Student: The target is an acyl-CoA dehydrogenase from Pseudomonadaceae, possibly just one domain of it. What is the site like?

Tutor: It is mostly helical, with small and nonpolar side chains among several arginines and a few acids. All structures here are computed, and every effect on binding comes from calculation rather than experiment.

Student: Here is the target sequence: MTDLSSATHAELTFAEGILAQLRAQLPQDSRARDPLVIAAVGDLQVRLAAARALTRDSTADHEPLRQIQARLAADHARQLADELQREWLAGAPAPRQAGPTARDLRRLLGEHHLTTLD

And the starting 69-residue minibinder, our first baseline: GEEEEEEEEAEKIVRDAVDEIFEEAEENGGFGFFFKFNYRWIGKNLIEVFSDSPVLVRAAFRVLSELAQ

Predicted structure:
């Protein structure tokens, strides 16, 4: 699958949109004072920052490991965004990007580490 | 050499993420307060995201140790 970069971008764009909607709506919602809600929004922000850092830089497009790491991070952020959308926002869920599963991606990372250790 | 370059790249990735988190925290008052007082929580979440990469985890520990002084 050579579309990891496109799928990563799509998942990040969706999750960033959810974060923006949460930031616009939650200050007006008395339930947003719940420390668990504040922490979950912060967690989404951290996941997005990490995923964007993995995708930034032209070398990420040329390093298969960075592309896999970025996709895993983007999927991780998207998973939380979906949960927050269901709980706090009135939107229809968007379909996930097709492609390898997180398990498949982690297996590829493990195989690469073993090969480079040889 | 190659290992040193990989670690420098990993550190740059982690520093870029941390810089973005703190910039957004400063711009968002409520969340800025939370992150300003919970740098260990930021570290825990970053390490969790990077957990599939030993080089990124090591870089995260180095960067976060510098911030904690």

Do the binder mutations Ile21Phe, Asn28Gln and Asp52Trp sacrifice binding strength?

Tutor: Yes, a great deal is predicted to go, and no reliable pose emerges. In the baseline, binder Ile21 rests on target Val46 and Ala49, Asn28 grazes target Arg23, and Asp52 forms a salt bridge with target Arg106. Tryptophan cannot keep that charge pair, and phenylalanine may crowd its spot, but the blame cannot be divided.

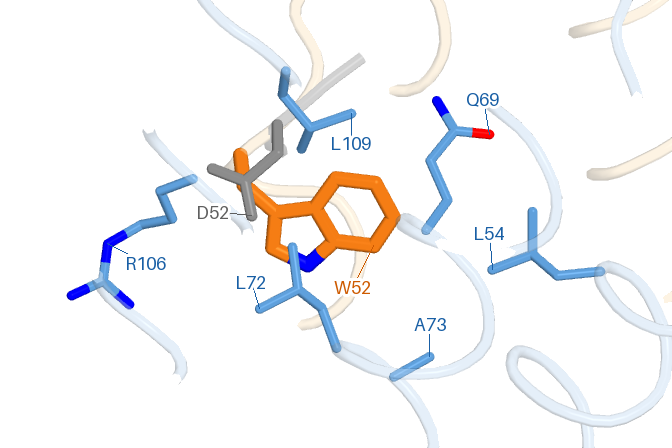
Asp52Trp near target Arg106 and Leu109, with the old side chain gray, the new one orange and target residues blue. These views use one predicted model apiece and draw its polar contacts as dashes; only those that persist from model to model count as bonds in the text.

Student: Would Ile13Met with Asp16Glu count as affinity maturation?

Tutor: No, predicted affinity erodes. Both first-helix positions keep their partners: binder Met13 lies against target Ala53, Leu54 and Arg66, and Glu16 pairs with target Arg56. However, the binder's loop phenylalanines, 31 and 35, lose packing on target Ile38 and Gly42. Perhaps the longer side chains shift the binder.

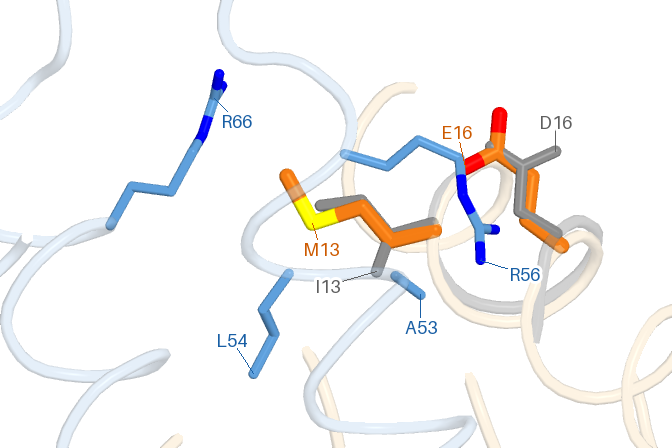
Ile13Met and Asp16Glu with target Ala53, Leu54, Arg56 and Arg66.

Student: Were the binder to carry Glu27Lys, Asn28Tyr and Asn45Lys, how would it fare?

Tutor: Likely better than the baseline, so all three are carried forward. On the binder's second helix, Asn45 leaned on target Val46, whereas Lys45 forms a salt bridge with target Asp43. Binder Tyr28 packs against target Arg23, which asparagine only brushed; aromatic rings suit arginine's flat end. Either could help, while position 27 makes no lasting contact.

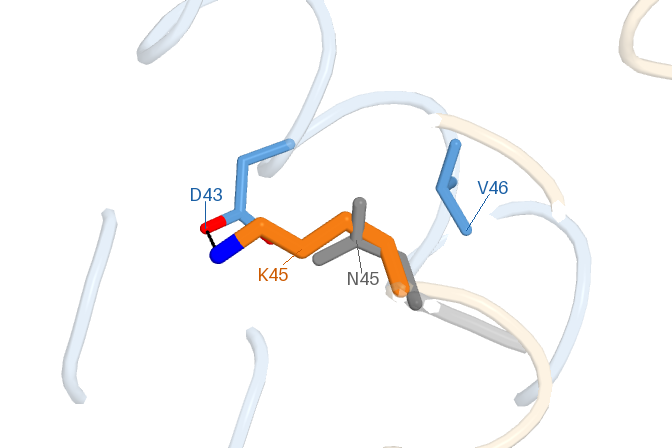
Asn45Lys beside target Asp43 and Val46.

Student: Do Glu9Tyr, Ile21Lys and Phe34Met weaken binding?

Tutor: Yes, severely in the prediction, which finds no dependable arrangement. Binder Glu9 was barely engaged, and Phe34 lay on target Ile38. Lysine at binder position 21 would put a charge against nonpolar target Val46 and Ala49, a plausible but unproven cause.

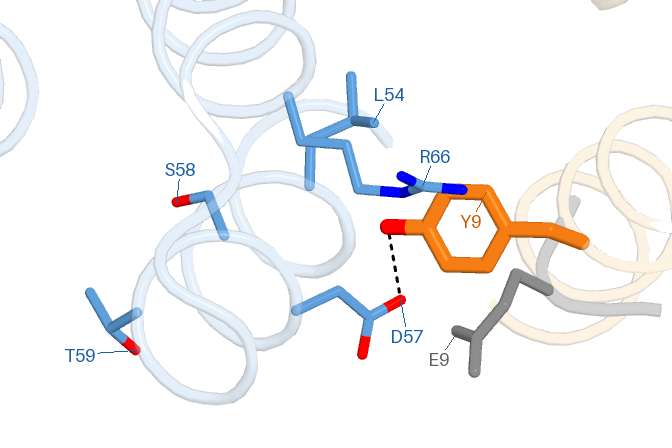
Glu9Tyr near target Ser58, Thr59 and Arg66.

Student: Pick the word for the Ala17Phe, Tyr28Asp variant: stronger or weaker?

Tutor: Much weaker, as modelled. Binder Ala17 touched only target Ala49, while phenylalanine also reaches target Val46 and Ala50. Binder Asp28 trades ring packing for a salt bridge with target Arg23. Both sound attractive, but a bulky ring may wedge closely fitted helices apart, and an exposed salt bridge may not repay the lost packing.

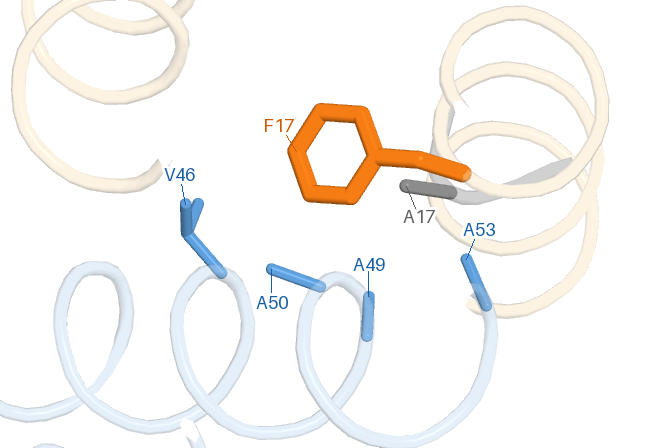
Ala17Phe against target Val46, Ala49, Ala50 and Ala53.

Student: Do Ile21Leu and Trp41Phe cost us anything?

Tutor: No, computed binding improves, and this becomes the baseline. Binder Leu21 keeps target Val46 and Ala49, and packs on target Gln45 in place of a backbone hydrogen bond. Binder Phe41 adds target Ala39 to the Gly42 and Asp43 that tryptophan covered. Binder Glu6 and Glu9 also gain contacts with target His62, suggesting a slightly different seating.

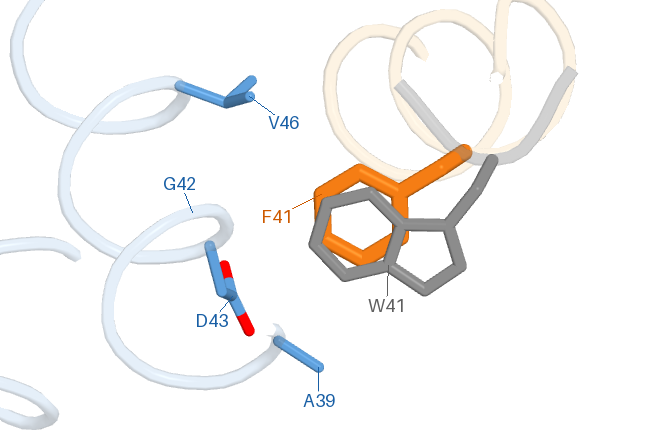
Trp41Phe over target Ala39, Gly42 and Asp43.

Student: Is strength sacrificed with Tyr28Ile and Leu56Val?

Tutor: Yes, the predicted loss is large. Binder Ile28 still meets target Arg23, though without a ring, and position 56, on the third helix, only skims the target either way. Elsewhere, binder Glu24 loses its salt bridge to target Arg52, and Phe41 leaves target Gly42. Valine favors helices less than leucine does, which might contribute.

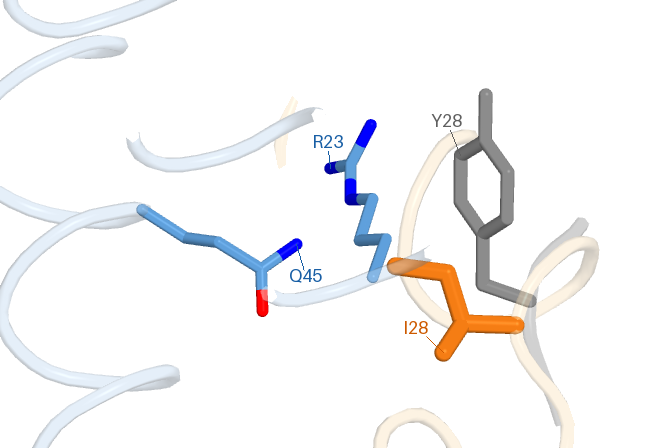
Tyr28Ile beside target Arg23 and Gln45.

Student: Would Glu24Gln, Phe35Ile and Leu46Thr mature affinity?

Tutor: No, expected affinity collapses, leaving no trustworthy pose. Binder Glu24 bridged target Arg23 and Arg52, Phe35 covered target Gly42 and Val46, and Leu46 pressed on that same valine. The variant removes a charge and shrinks two nonpolar side chains at once, so the cause is uncertain.

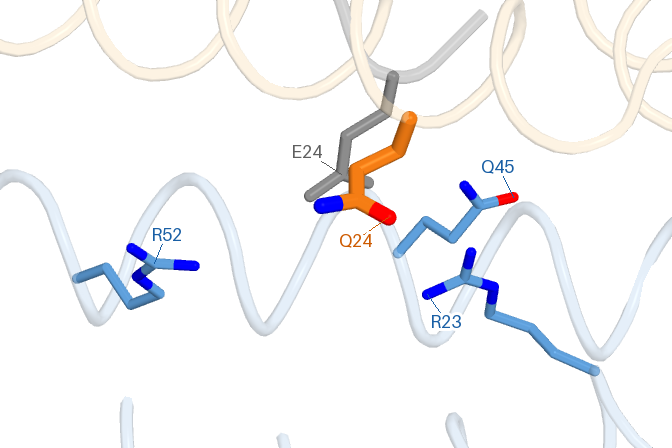
Glu24Gln near target Arg23, Gln45 and Arg52.

Student: How would a binder with Lys36Pro, Val49Ile and Ala60Thr compare?

Tutor: Probably better, and all three join the baseline. Binder Ile49 keeps target Arg47 and Ala50 while exchanging target Ala73 for Val46. Binder Pro36 just brushes target Ile38 and may stiffen its own loop; Thr60 has no steady partner. Binder Phe33 also gains packing on target Arg23, and Asp52 a backbone hydrogen bond with target His113. No single mutation can claim the gain.

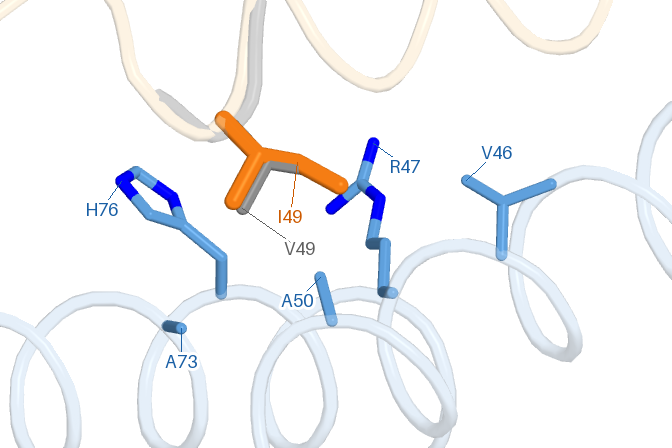
Val49Ile among target Val46, Arg47, Ala50 and Ala73.

Student: Is binding weakened by Ala17Leu and Glu20Tyr?

Tutor: Yes, the prediction says it is. Binder Leu17 spreads from target Ala49 onto Ala50 and Ala53, but Tyr20 gives up glutamate's salt bridges with target Arg52 and Arg56 and merely rests on Ala49. Binder Lys12 also loses its pairing with target Asp57. Crowding at 17 and lost polar contacts at 20 are both plausible causes.

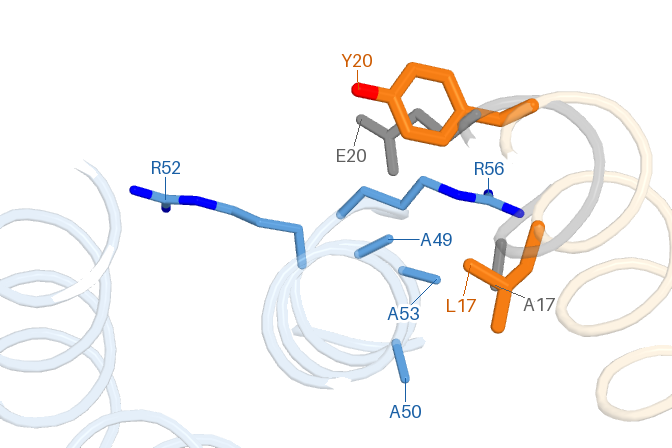
Ala17Leu and Glu20Tyr facing target Ala49, Arg52, Ala53 and Arg56.

Student: Stronger or weaker with Glu9Asp, Leu21Val and Leu56Val?

Tutor: Far weaker, by calculation. Each side chain gets shorter. Binder Asp9 hardly reaches target Arg66, which glutamate paired with, and Val21 keeps target Val46 but loses Gln45 and Ala49. Reach seems to matter. Binder Val56 remains marginal at the interface, though both variants carrying it fare badly.

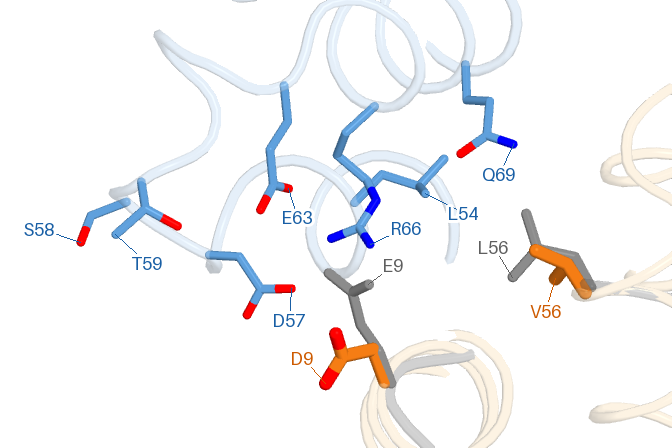
Glu9Asp and Leu56Val with target Leu54, Arg66 and Gln69.

Student: Is there a cost to Glu9Trp, Glu20Gln and Gly32Phe?

Tutor: No, predicted binding rises, giving a new baseline. Binder Trp9 replaces a salt bridge with packing on target Leu54 and Arg66. Binder Gln20 also gives up salt bridges, but hydrogen-bonds to target Arg52 and the Ala49 backbone while lying against Arg56. In the binder's loop, Phe32 covers target Gln45, where glycine offered almost no contact. Binder Asp16 also leaves the like-charged target Asp57 and pairs with Arg56. Good packing and hydrogen bonds can apparently make up for lost charge pairs.

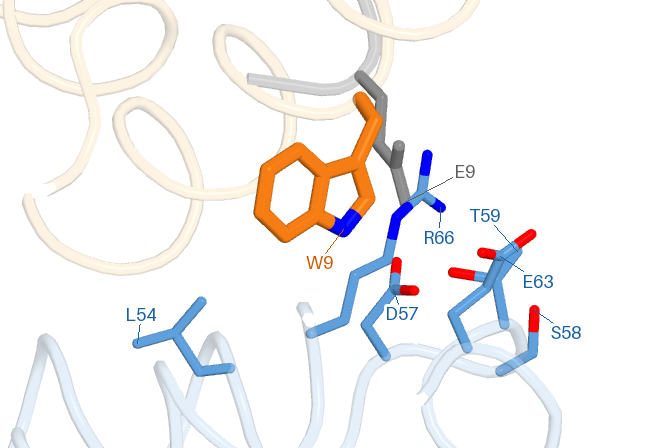
Glu9Trp beside target Leu54 and Arg66.

Student: Do Trp9Asp, Ala17Tyr and Ser53Thr give up strength?

Tutor: Yes, the computed drop is steep, with no credible pose. Binder Trp9's ring is removed from target Leu54 and Arg66, while Ser53 had only fleeting contacts. Every enlargement of binder Ala17 so far accompanies a loss, suggesting little room opposite target Ala49, although none comes alone.

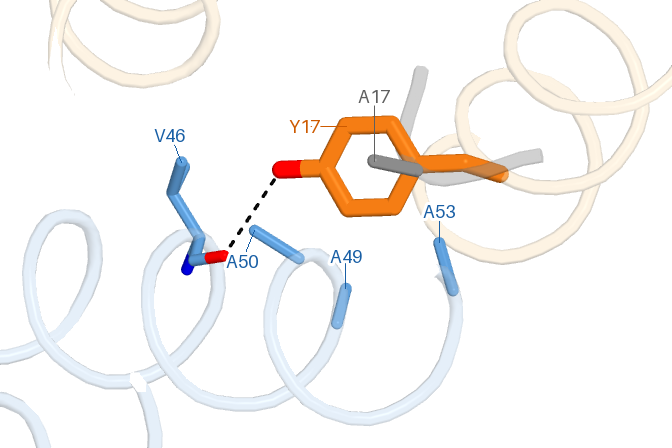
Ala17Tyr against target Val46, Ala49, Ala50 and Ala53.

Student: Are Glu26Lys, Phe41Trp and Ile49Val affinity-maturing?

Tutor: No, modelled affinity stays about flat, so the baseline stands. Binder position 26 has no stable contact, either ring at 41 covers target Gly42 and Asp43, and Val49 loses only target Val46. Undoing two earlier mutations at little cost hints that their companions mattered more.

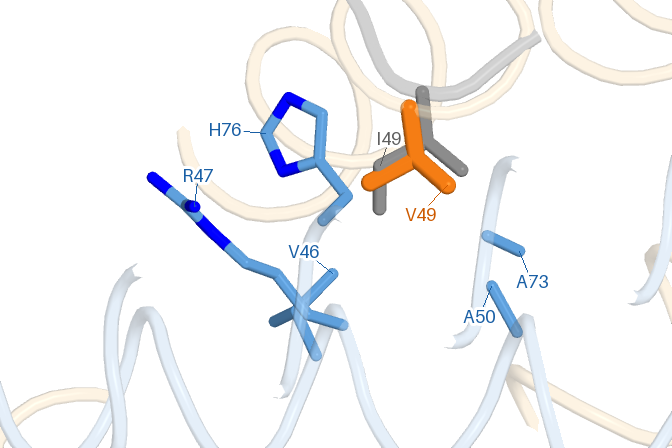
Ile49Val among target Val46, Arg47, Ala50 and Ala73.

Student: How would the binder fare with Glu24Gln, Lys45Met and Ile49Leu?

Tutor: Likely on par with the baseline, which stays. Binder Gln24 replaces two salt bridges and a hydrogen bond with one hydrogen bond to target Arg23. Binder Met45 still lies on target Asp43 and Val46 without a charge pair, and Leu49 moves from target Val46 and Ala50 toward His76. These salt bridges look dispensable here, which points to Phe35Ile or Leu46Thr in the earlier collapse involving Glu24Gln.

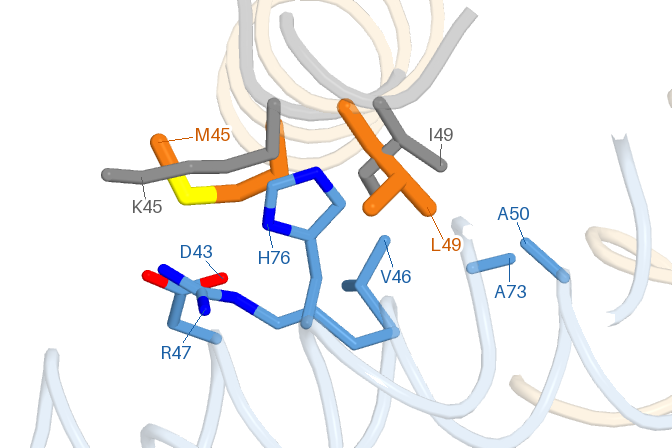
Ile49Leu and Lys45Met with target Asp43, Val46, Arg47 and His76.

Student: Do Leu21Tyr, Glu24Tyr and Phe31Leu weaken binding?

Tutor: Yes, binding is predicted to fall. Binder Tyr21 loses target Ala49, Tyr24 exchanges its polar contacts for packing on target Leu19, and Leu31 drops an already faint contact. Binder Ala17 and Gln20 also lose their packing and backbone hydrogen bond, respectively, with target Ala49, as though the new rings lift the helix.

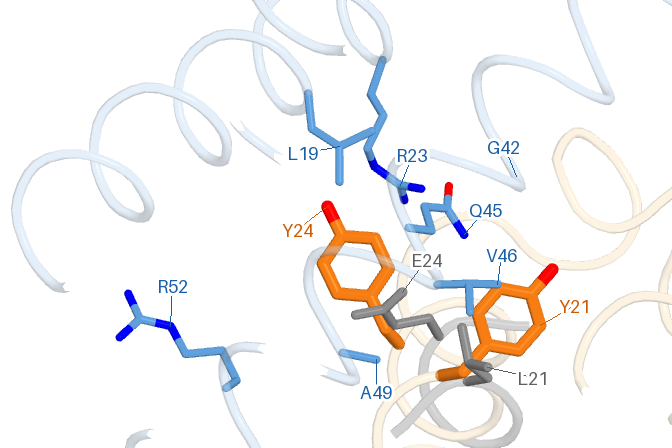
Glu24Tyr and Leu21Tyr with target Leu19, Arg23, Val46 and Ala49.

Student: Which design is best overall?

Tutor: The baseline that adds Glu9Trp, Glu20Gln and Gly32Phe to the earlier gains. It is predicted to bind far better than the start, with a confidently modelled interface: GEEEEEEEWAEKIVRDAVDQLFEEAEKYGGFFFFFPFNYRFIGKKLIEIFSDSPVLVRATFRVLSELAQ

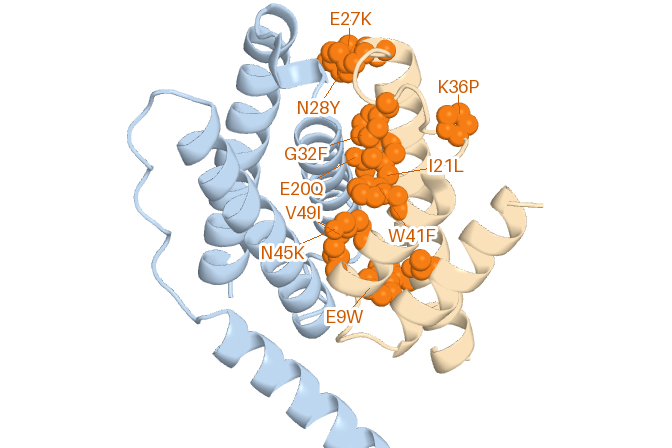
The whole final complex, with the target pale blue, the binder pale orange and side chains that differ from the start as orange spheres.

Student: So what does this target want from a binder?

Tutor: The predictions favor a close nonpolar fit along target Val46, Ala49, Ala50, Ala53 and Leu54. The binder supplies it with Ile13, a small Ala17, Leu21, Leu46, Phe50 and an aliphatic residue at 49, where valine, isoleucine and leucine all seem acceptable. Around that core, they favor rings at binder positions 9, 28, 32 and 41, over target Arg66, Arg23, Gln45 and Gly42 respectively.

Polar partners line the edges: binder Asp16 and Gln20 by target Arg56 and Arg52, Lys12 by target Asp57, and Asp52 by target Arg106. Charge at binder positions 24 and 45 appears optional.

They disfavor enlarging binder Ala17, putting an aromatic, charged or shorter residue at 21, shrinking Phe35 and Leu46, and using aspartate at 9 or valine at 56. Since the mutations come in groups, each preference remains an inference.